Minibinder variants against a putative acetyltransferase from Pseudoruegeria

The binder covered a mixed surface on its target, a putative acetyltransferase from Pseudoruegeria. On one side lay helices rich in aromatic and aliphatic side chains, and beside them ran strands and loops bearing several charged residues. The starting design was an 81-residue minibinder with three helices. All structures and changes in binding described here came from computation, and none was measured.

Target sequence: MTASSASSPPDGGIRPARPADAPRLQAIACRAIDHGYRRFLGNKAVDYYLESGASDREVARHIAHATVAEGEDGLLGFYVVLEDLLHLLIVDPPAQGRGVGAQLLRAAEAAIAAEGHARARLEIHAGNEAAQRFYARHGWQDAGFLADPDGLARRLRMEKHL

Starting binder sequence: QEMSLEELYKILRDMMEDARELIEEEEEEEEEEEEEENSAAYEAYQAFLKLFNLLESGGGHMSVKEAMDIFEKKIQKLFQF

The predicted pose of the binder on its target:
Amino acid sequence: MTASSASSPPDGGIRPARPADAPRLQAIACRAIDHGYRRFLGNKAVDYYLESGASDREVARHIAHATVAEGEDGLLGFYVVLEDLLHLLIVDPPAQGRGVGAQLLRAAEAAIAAEGHARARLEIHAGNEAAQRFYARHGWQDAGFLADPDGLARRLRMEKHL
Amino acid sequence: QEMSLEELYKILRDMMEDARELIEEEEEEEEEEEEEENSAAYEAYQAFLKLFNLLESGGGHMSVKEAMDIFEKKIQKLFQF
């Protein structure tokens, strides 16, 4: 165990999510949105998204495709991959800054590559520069903005050759 | 949970007001990353305004369920990671 890696050991296993994980993953997503999105979108939009159950529904919609990072004190974060798309990568705010995001990202990249994809892709809100910097540090490249037929929201596409 | 169109419009107006307040706060501070934050708040304001206009233009011919489905889909995109 202690001889595994020289990096920070979030010894939580990377494993597929189980249906029983849903409430904890939903709570992690709610905390992450509460802490990270008010400065982008304002309090009312965040309050609505959380109180209406929209965040919970989004997690539930994708939990069958989720992979979690589990630590000694519980779940630390998760990702959702859909073919070559890294759809979600969420770290519980108390677990941030401990290498969990990088661990999950490496696992997601490996999963996408294992499915035979030469390239991984993701989309983030154009204003979320912290996420953009995180992915850039890990070798993801800016791939421009997605066309939105209704023009309602700008999303930045990023890609990585695996 | 049935919501009236009037309630939906009020929620959107409140979201636009919050985003506008963020824009005004960023303009008053002027340093560090304000341009970046102003751009994010400006983008949010524009997204809420466009959604409001889309729903308002179809409101007389659109069921509440249709309006809520559009609203939910568009709001979800603002929260993608």
């Amino acid at each position: 165990m202690t001889a595994s890696s020289a990096s920070s050991p979030p010894d939580g296993g990377i494993r597929p999510a189980r249906p029983a994980d849903a409430p904890r993953l939903q709570a992690i997503a709610c905390r992450a949105i509460d802490h990270g999105y008010r400065r982008f979108l304002g309090n009312k939009a965040v309050d609505y998204y959380l109180e209406s159950g929209a965040s919970d529904r989004e997690v539930a919609r994708h939990i069958a495709h989720a992979t979690v990072a589990e630590g000694e004190d519980g779940l630390l974060g998760f990702y959702v991959v859909l073919e070559d798309l890294l759809h979600l990568l969420i770290v519980d705010p108390p677990a941030q800054g401990r290498g969990v995001g990088a661990q999950l990202l490496r696992a997601a990249e490996a999963a996408i590559a294992a499915e035979g994809h030469a390239r991984a892709r993701l989309e983030i809100h154009a204003g979320n520069e912290a996420a953009q910097r995180f992915y850039a540090r890990h070798g993801w490249q800016d791939a421009g903005f997605l066309a939105d037929p209704d023009g309602l929201a700008r999303r930045l596409r990023m890609e990585k050759h695996l | 949970q049935e919501m009236s169109l009037e309630e939906l419009y009020k929620i959107l107006r409140d979201m636009m007001e919050d985003a506008r307040e963020l824009i005004e706060e960023e303009e008053e501070e002027e340093e560090e990353e304000e341009e970046e934050e102003n751009s994010a708040a400006y983008e949010a304001y524009q997204a809420f305004l466009k959604l409001f206009n889309l729903l308002e233009s179809g409101g007389g011919h659109m069921s509440v369920k249709e309006a809520m489905d559009i609203f939910e889909k568009k709001i979800q995109k603002l929260f993608q990671f």

At the start, the binder's first helix lay against target residues N43 to Y48, and its second reached target L41, G127 and G151 to R154. The third helix and the tail set L78, F79 and F81 against a hydrophobic patch that included target I33, Y37 and L41. Each variant was made from the working design, the best up to that point, and compared with it.

What E36M/F81M did, basically, was leave predicted binding as it was. Binder position 36, in a loop, had no stable target contact with either side chain. At the binder's C-terminus, F81 had rested on target I33, Y37 and I90, whereas methionine only grazed Y37, L88 and their neighbours. This suggested that the aromatic ring was dispensable. Neither replacement was kept.

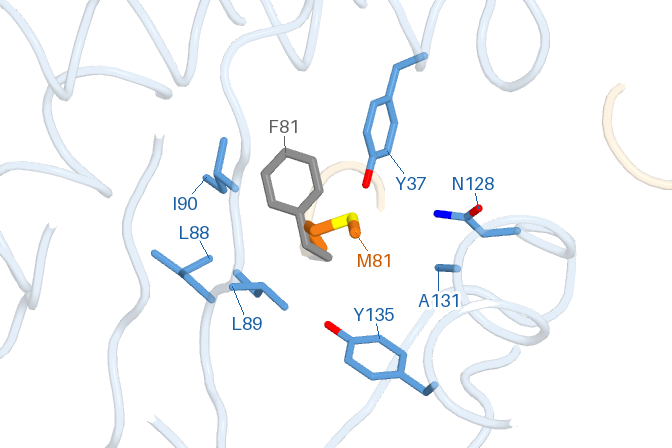
F81M near target Y37, L88, I90 and Y135, with the old side chain in gray, the new one in orange and target residues in blue. These views use one predicted model apiece and draw its polar contacts as dashes; only those that persist from model to model count as bonds in the text.

Q76N appeared to improve predicted binding to the target. In the third helix, Q76 had hydrogen-bonded to target Y49 and leaned against E58. Asparagine, one methylene shorter, hydrogen-bonded to both. Nearby, binder E72 gained a salt bridge with target R61 and a contact with A54, and binder I75 met target Y49. The shorter amide probably let this stretch of helix sit more snugly. The variant became the working design.

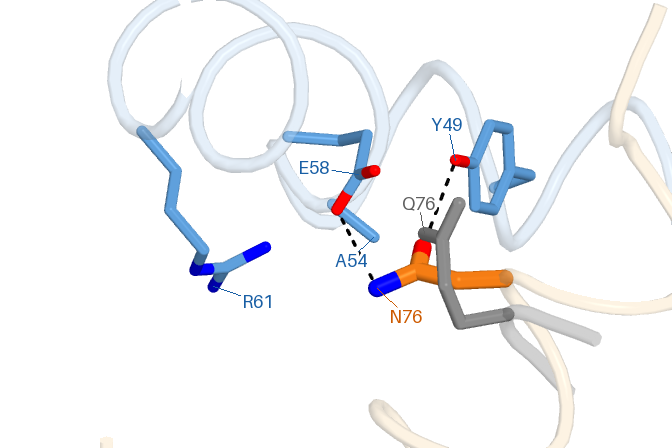
Q76N with target Y49, A54, E58 and R61.

As for K50R, the binder ended up with about the same predicted binding. Both side chains at this second-helix position hydrogen-bonded to the backbone of target G151, although arginine gave up lysine's contact with L152. The larger cationic group seemed to offer nothing extra, and K50 stayed.

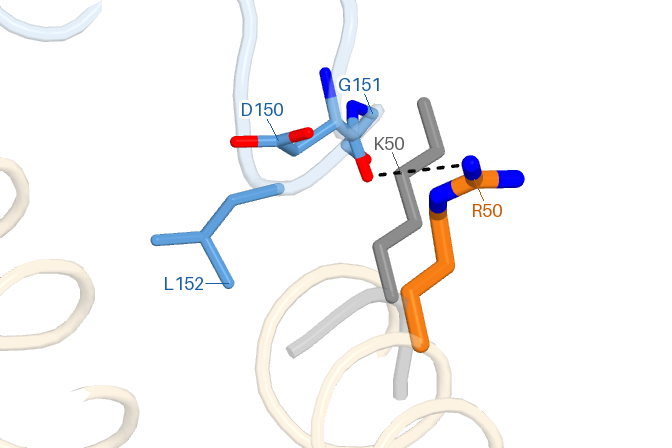
K50R beside target D150, G151 and L152.

What A44M did was sharply reduce predicted binding. Binder A44, in the second helix, had sat against target L41. Methionine kept that contact and reached target H125 as well, but binder K50 lost target L152, and binder N76 lost its packing on target Y49 and its hydrogen bond to E58. The long side chain may have wedged the two proteins apart. Alanine was retained.

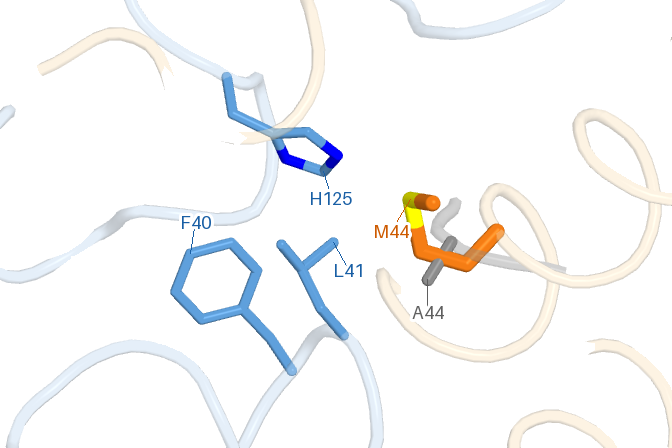
A44M among target F40, L41 and H125.

A47S/F81A appeared to strengthen binding in the model. Serine in the second helix preserved alanine's contact with target A153 and added a hydrogen bond to H125. At the tail, A81 left the phenylalanine's hydrophobic partners and touched target L122, while its backbone hydrogen-bonded to Y135 and to the backbone of H87. A small side chain plausibly let the terminus approach the target's strand. Binder E43 and K77 also gained contacts, though F79 and N76 lost some. The benefit could not be assigned to either replacement alone, and both entered the working design.

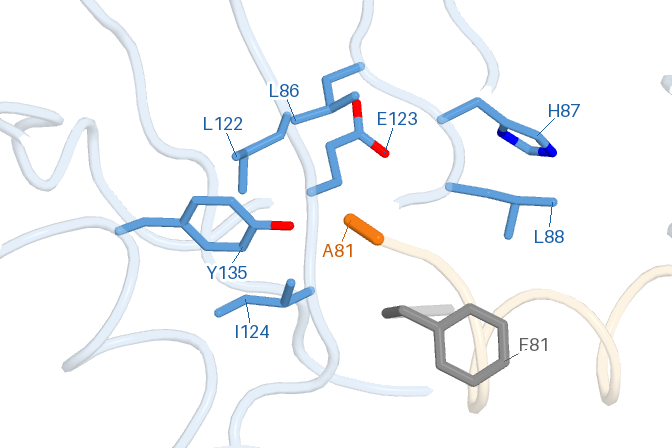
F81A with target H87, L88, L122 and Y135.

With D14Q/D18L, the binder ended up far worse in predicted binding. Both first-helix aspartates had touched target K44, and D18 had hydrogen-bonded to the backbone of N43 and K44. The variant could not be placed reliably on the target, so its contacts were unknown. Leucine's side chain cannot form those bonds, and the pair removed two negative charges beside a lysine, so either replacement could have contributed. Both were discarded.

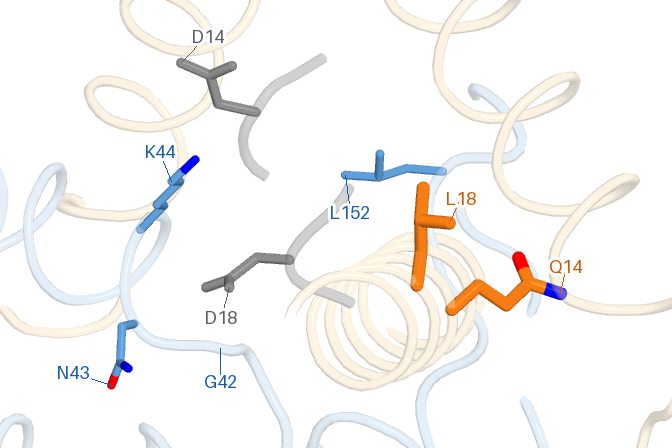
D14Q/D18L, overlaid on the earlier design's pose, near target G42, N43 and K44.

The effect of E43K/A81L was a large drop in predicted binding. Binder E43, in the second helix, had formed a salt bridge with target R154 and touched A126 and G127, but lysine kept only A126. Leucine at binder position 81 returned to target Y37 and I90 and gave up both backbone hydrogen bonds. Binder S47 also lost its bond to target H125. Charge reversal and a bulkier terminus were both plausible causes, and neither replacement was kept.

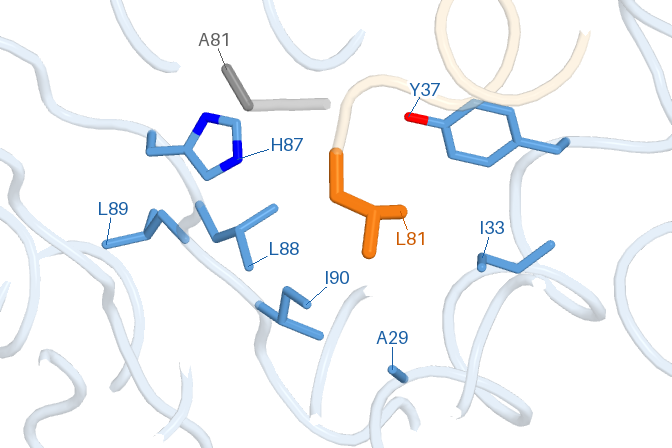
A81L with target I33, Y37, H87 and I90.

A40I appeared to impair predicted binding severely. Near the start of the second helix, A40 had touched target G127, and isoleucine added target F40. Although a few contacts formed elsewhere, binder E43 came away from target A126 and G127, and binder S47 lost its bond to H125. The branched side chain may have lifted the helix off this loop. The working design was unchanged.

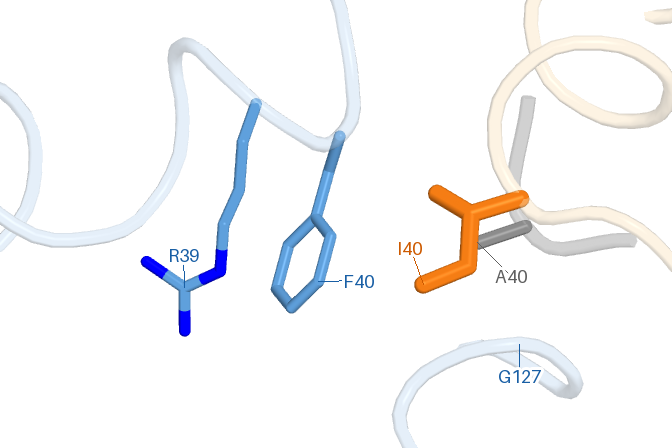
A40I next to target R39, F40 and G127.

As for K77I, the binder ended up binding worse in the prediction. In the third helix, K77 had formed a salt bridge with target D148 while lying against the similarly charged R155. Isoleucine kept the R155 contact but lost the bridge, and binder A81 slipped off target L122. The bridge was apparently worth more than relief from the repulsion, so lysine stayed.

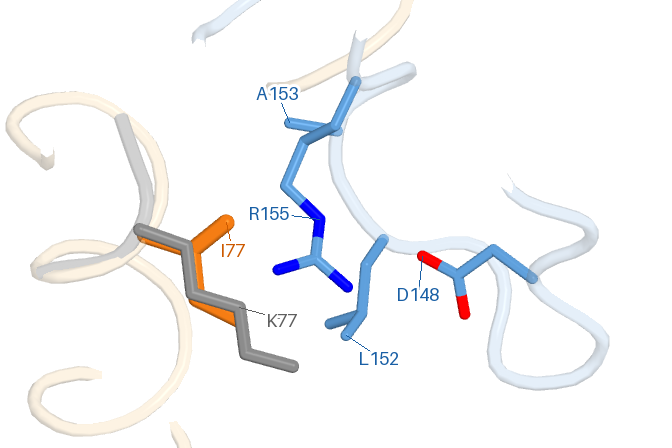
K77I with target D148, L152, A153 and R155.

What A81R did was greatly weaken predicted binding. Arginine only brushed target Y37, H87, Y135 and nearby residues, and the terminal backbone bonds and L122 contact disappeared. Binder F79 and Q80 regained some contacts, evidently too little to compensate. This single replacement supported the idea that the tucked-in terminus needed a small residue, and it was dropped.

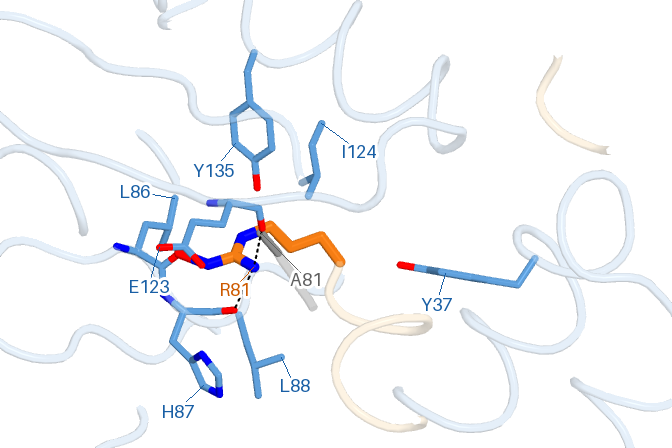
A81R near target Y37, H87, L88 and Y135.

A40P appeared to improve modelled binding. Proline retained alanine's contact with target G127 and added F40 and E129, without the losses seen with isoleucine. Since isoleucine had also reached target F40, that contact alone could not explain the gain. Proline's compact ring, well suited to the first turn of a helix, probably fitted without displacing its neighbours. It was carried forward.

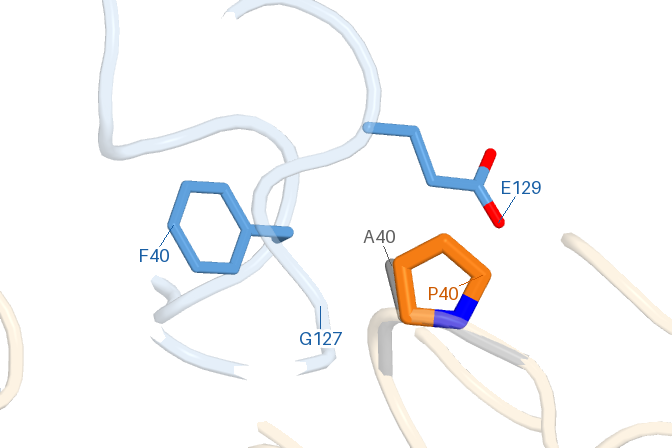
A40P with target F40, G127 and E129.

With D18E/F79N, the binder was predicted to bind much worse, and no trustworthy placement on the target emerged. Binder D18 had bonded to the backbone of target N43 and K44, and binder F79 had nestled among target I33, Y37, L41 and Y49. Glutamate may have been too long for the first site, and asparagine too small and polar for the second. Their effects could not be separated, and neither was adopted.

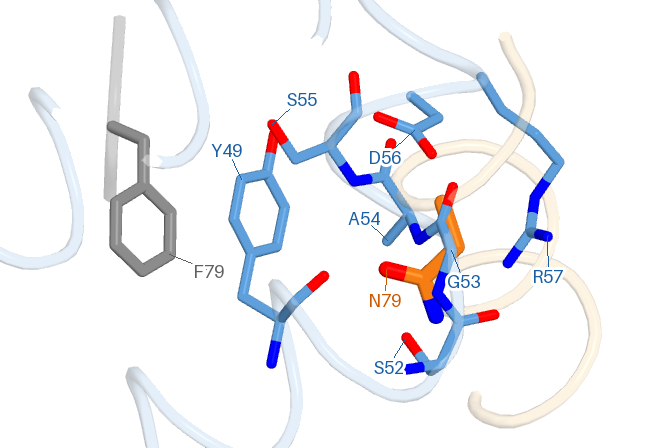
F79N, overlaid on the earlier design's pose, with target Y49, A54 and R57.

What E43H/K74F did, basically, was boost predicted binding. Histidine still touched target A126 and G127 and exchanged the R154 salt bridge for a hydrogen bond, so a negative charge was apparently not essential there. In the third helix, K74 had contacted target L152 and formed a salt bridge with D150, whereas phenylalanine lay on L152 and A153, a reasonable nonpolar setting for a ring. Binder Q46 also met target R154, and binder S47 bonded to the backbone of target A153, though binder K50 came close to R154's like charge. The two replacements, untested separately, joined the working design.

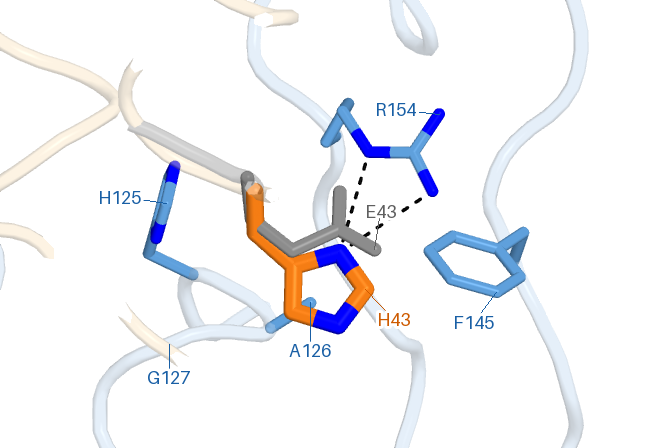
E43H with target H125, A126, G127 and R154.

L78A appeared to do serious harm to predicted binding. Alanine at this third-helix position still touched target L41, as leucine had, but binder S47 lost its bond to the backbone of target A153. These modest contact changes did not explain so large a loss, although the smaller side chain may have left a cavity. Leucine was retained.

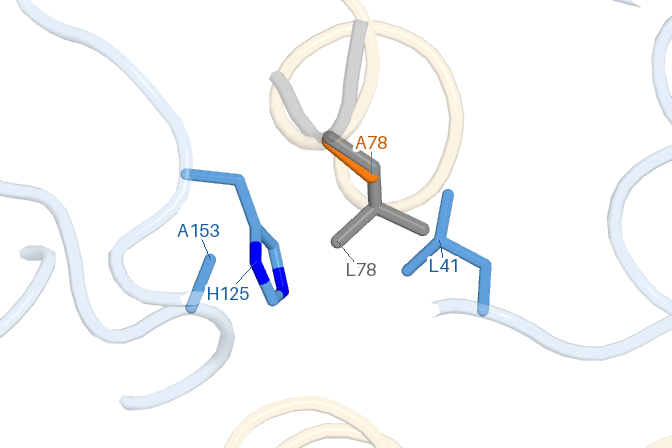
L78A among target L41, H125 and A153.

As for M15D, the binder ended up with far weaker predicted binding. In the first helix, M15 had spread across target K44, A45 and Y48, while aspartate scarcely reached K44. Binder L22, P40 and H43 each lost a contact as well. A short, charged side chain seemed a poor substitute for methionine's nonpolar bulk, even beside a lysine, and it was not kept.

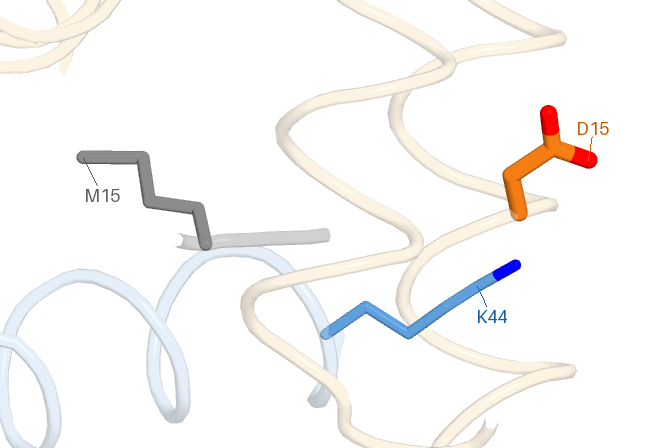
M15D near target K44, with the old binder overlaid on the new pose.

The best design overall carried A40P/E43H/A47S/K74F/N76 and A81, the last two from Q76N and F81A. It was predicted to bind far better than the starting design, with a confidently modelled interface.

Final binder sequence: QEMSLEELYKILRDMMEDARELIEEEEEEEEEEEEEENSPAYHAYQSFLKLFNLLESGGGHMSVKEAMDIFEKFINKLFQA

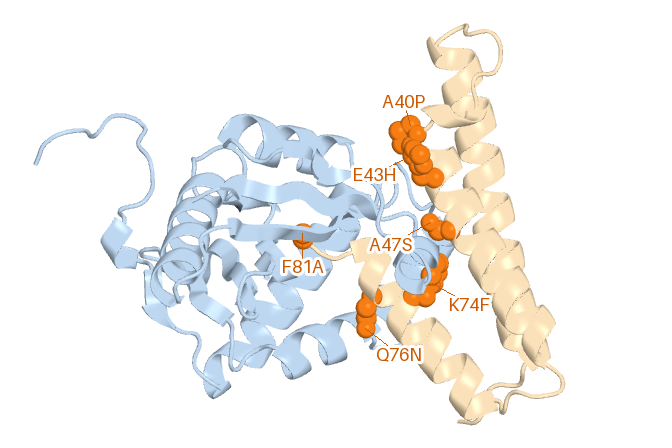
The whole final complex, with the target in pale blue, the binder in pale orange and side chains that differ from the start as orange spheres.

The predictions favored substantial nonpolar side chains over the target's helices, with binder M15 on target A45 and Y48, binder L78 on target L41, and binder F79 among target I33, Y37 and Y49. Compact residues were preferred where the chains came close, namely proline at binder position 40 and alanine at 44 and 81. The favored polar contacts joined binder N76 to target Y49 and E58, and binder K77 to an aspartate, D148 or, in the final model, D150. Binder D18 against the target's N43 and K44 backbone, S47 at target H125, H43 at target R154 and F74 on target L152 also belonged to the favored design, though the evidence for them, as for F79, came from paired replacements. The predictions argued against isoleucine at binder position 40, methionine at 44 and arginine at 81, and against shrinking L78, putting aspartate in place of M15 or removing the charge of K77.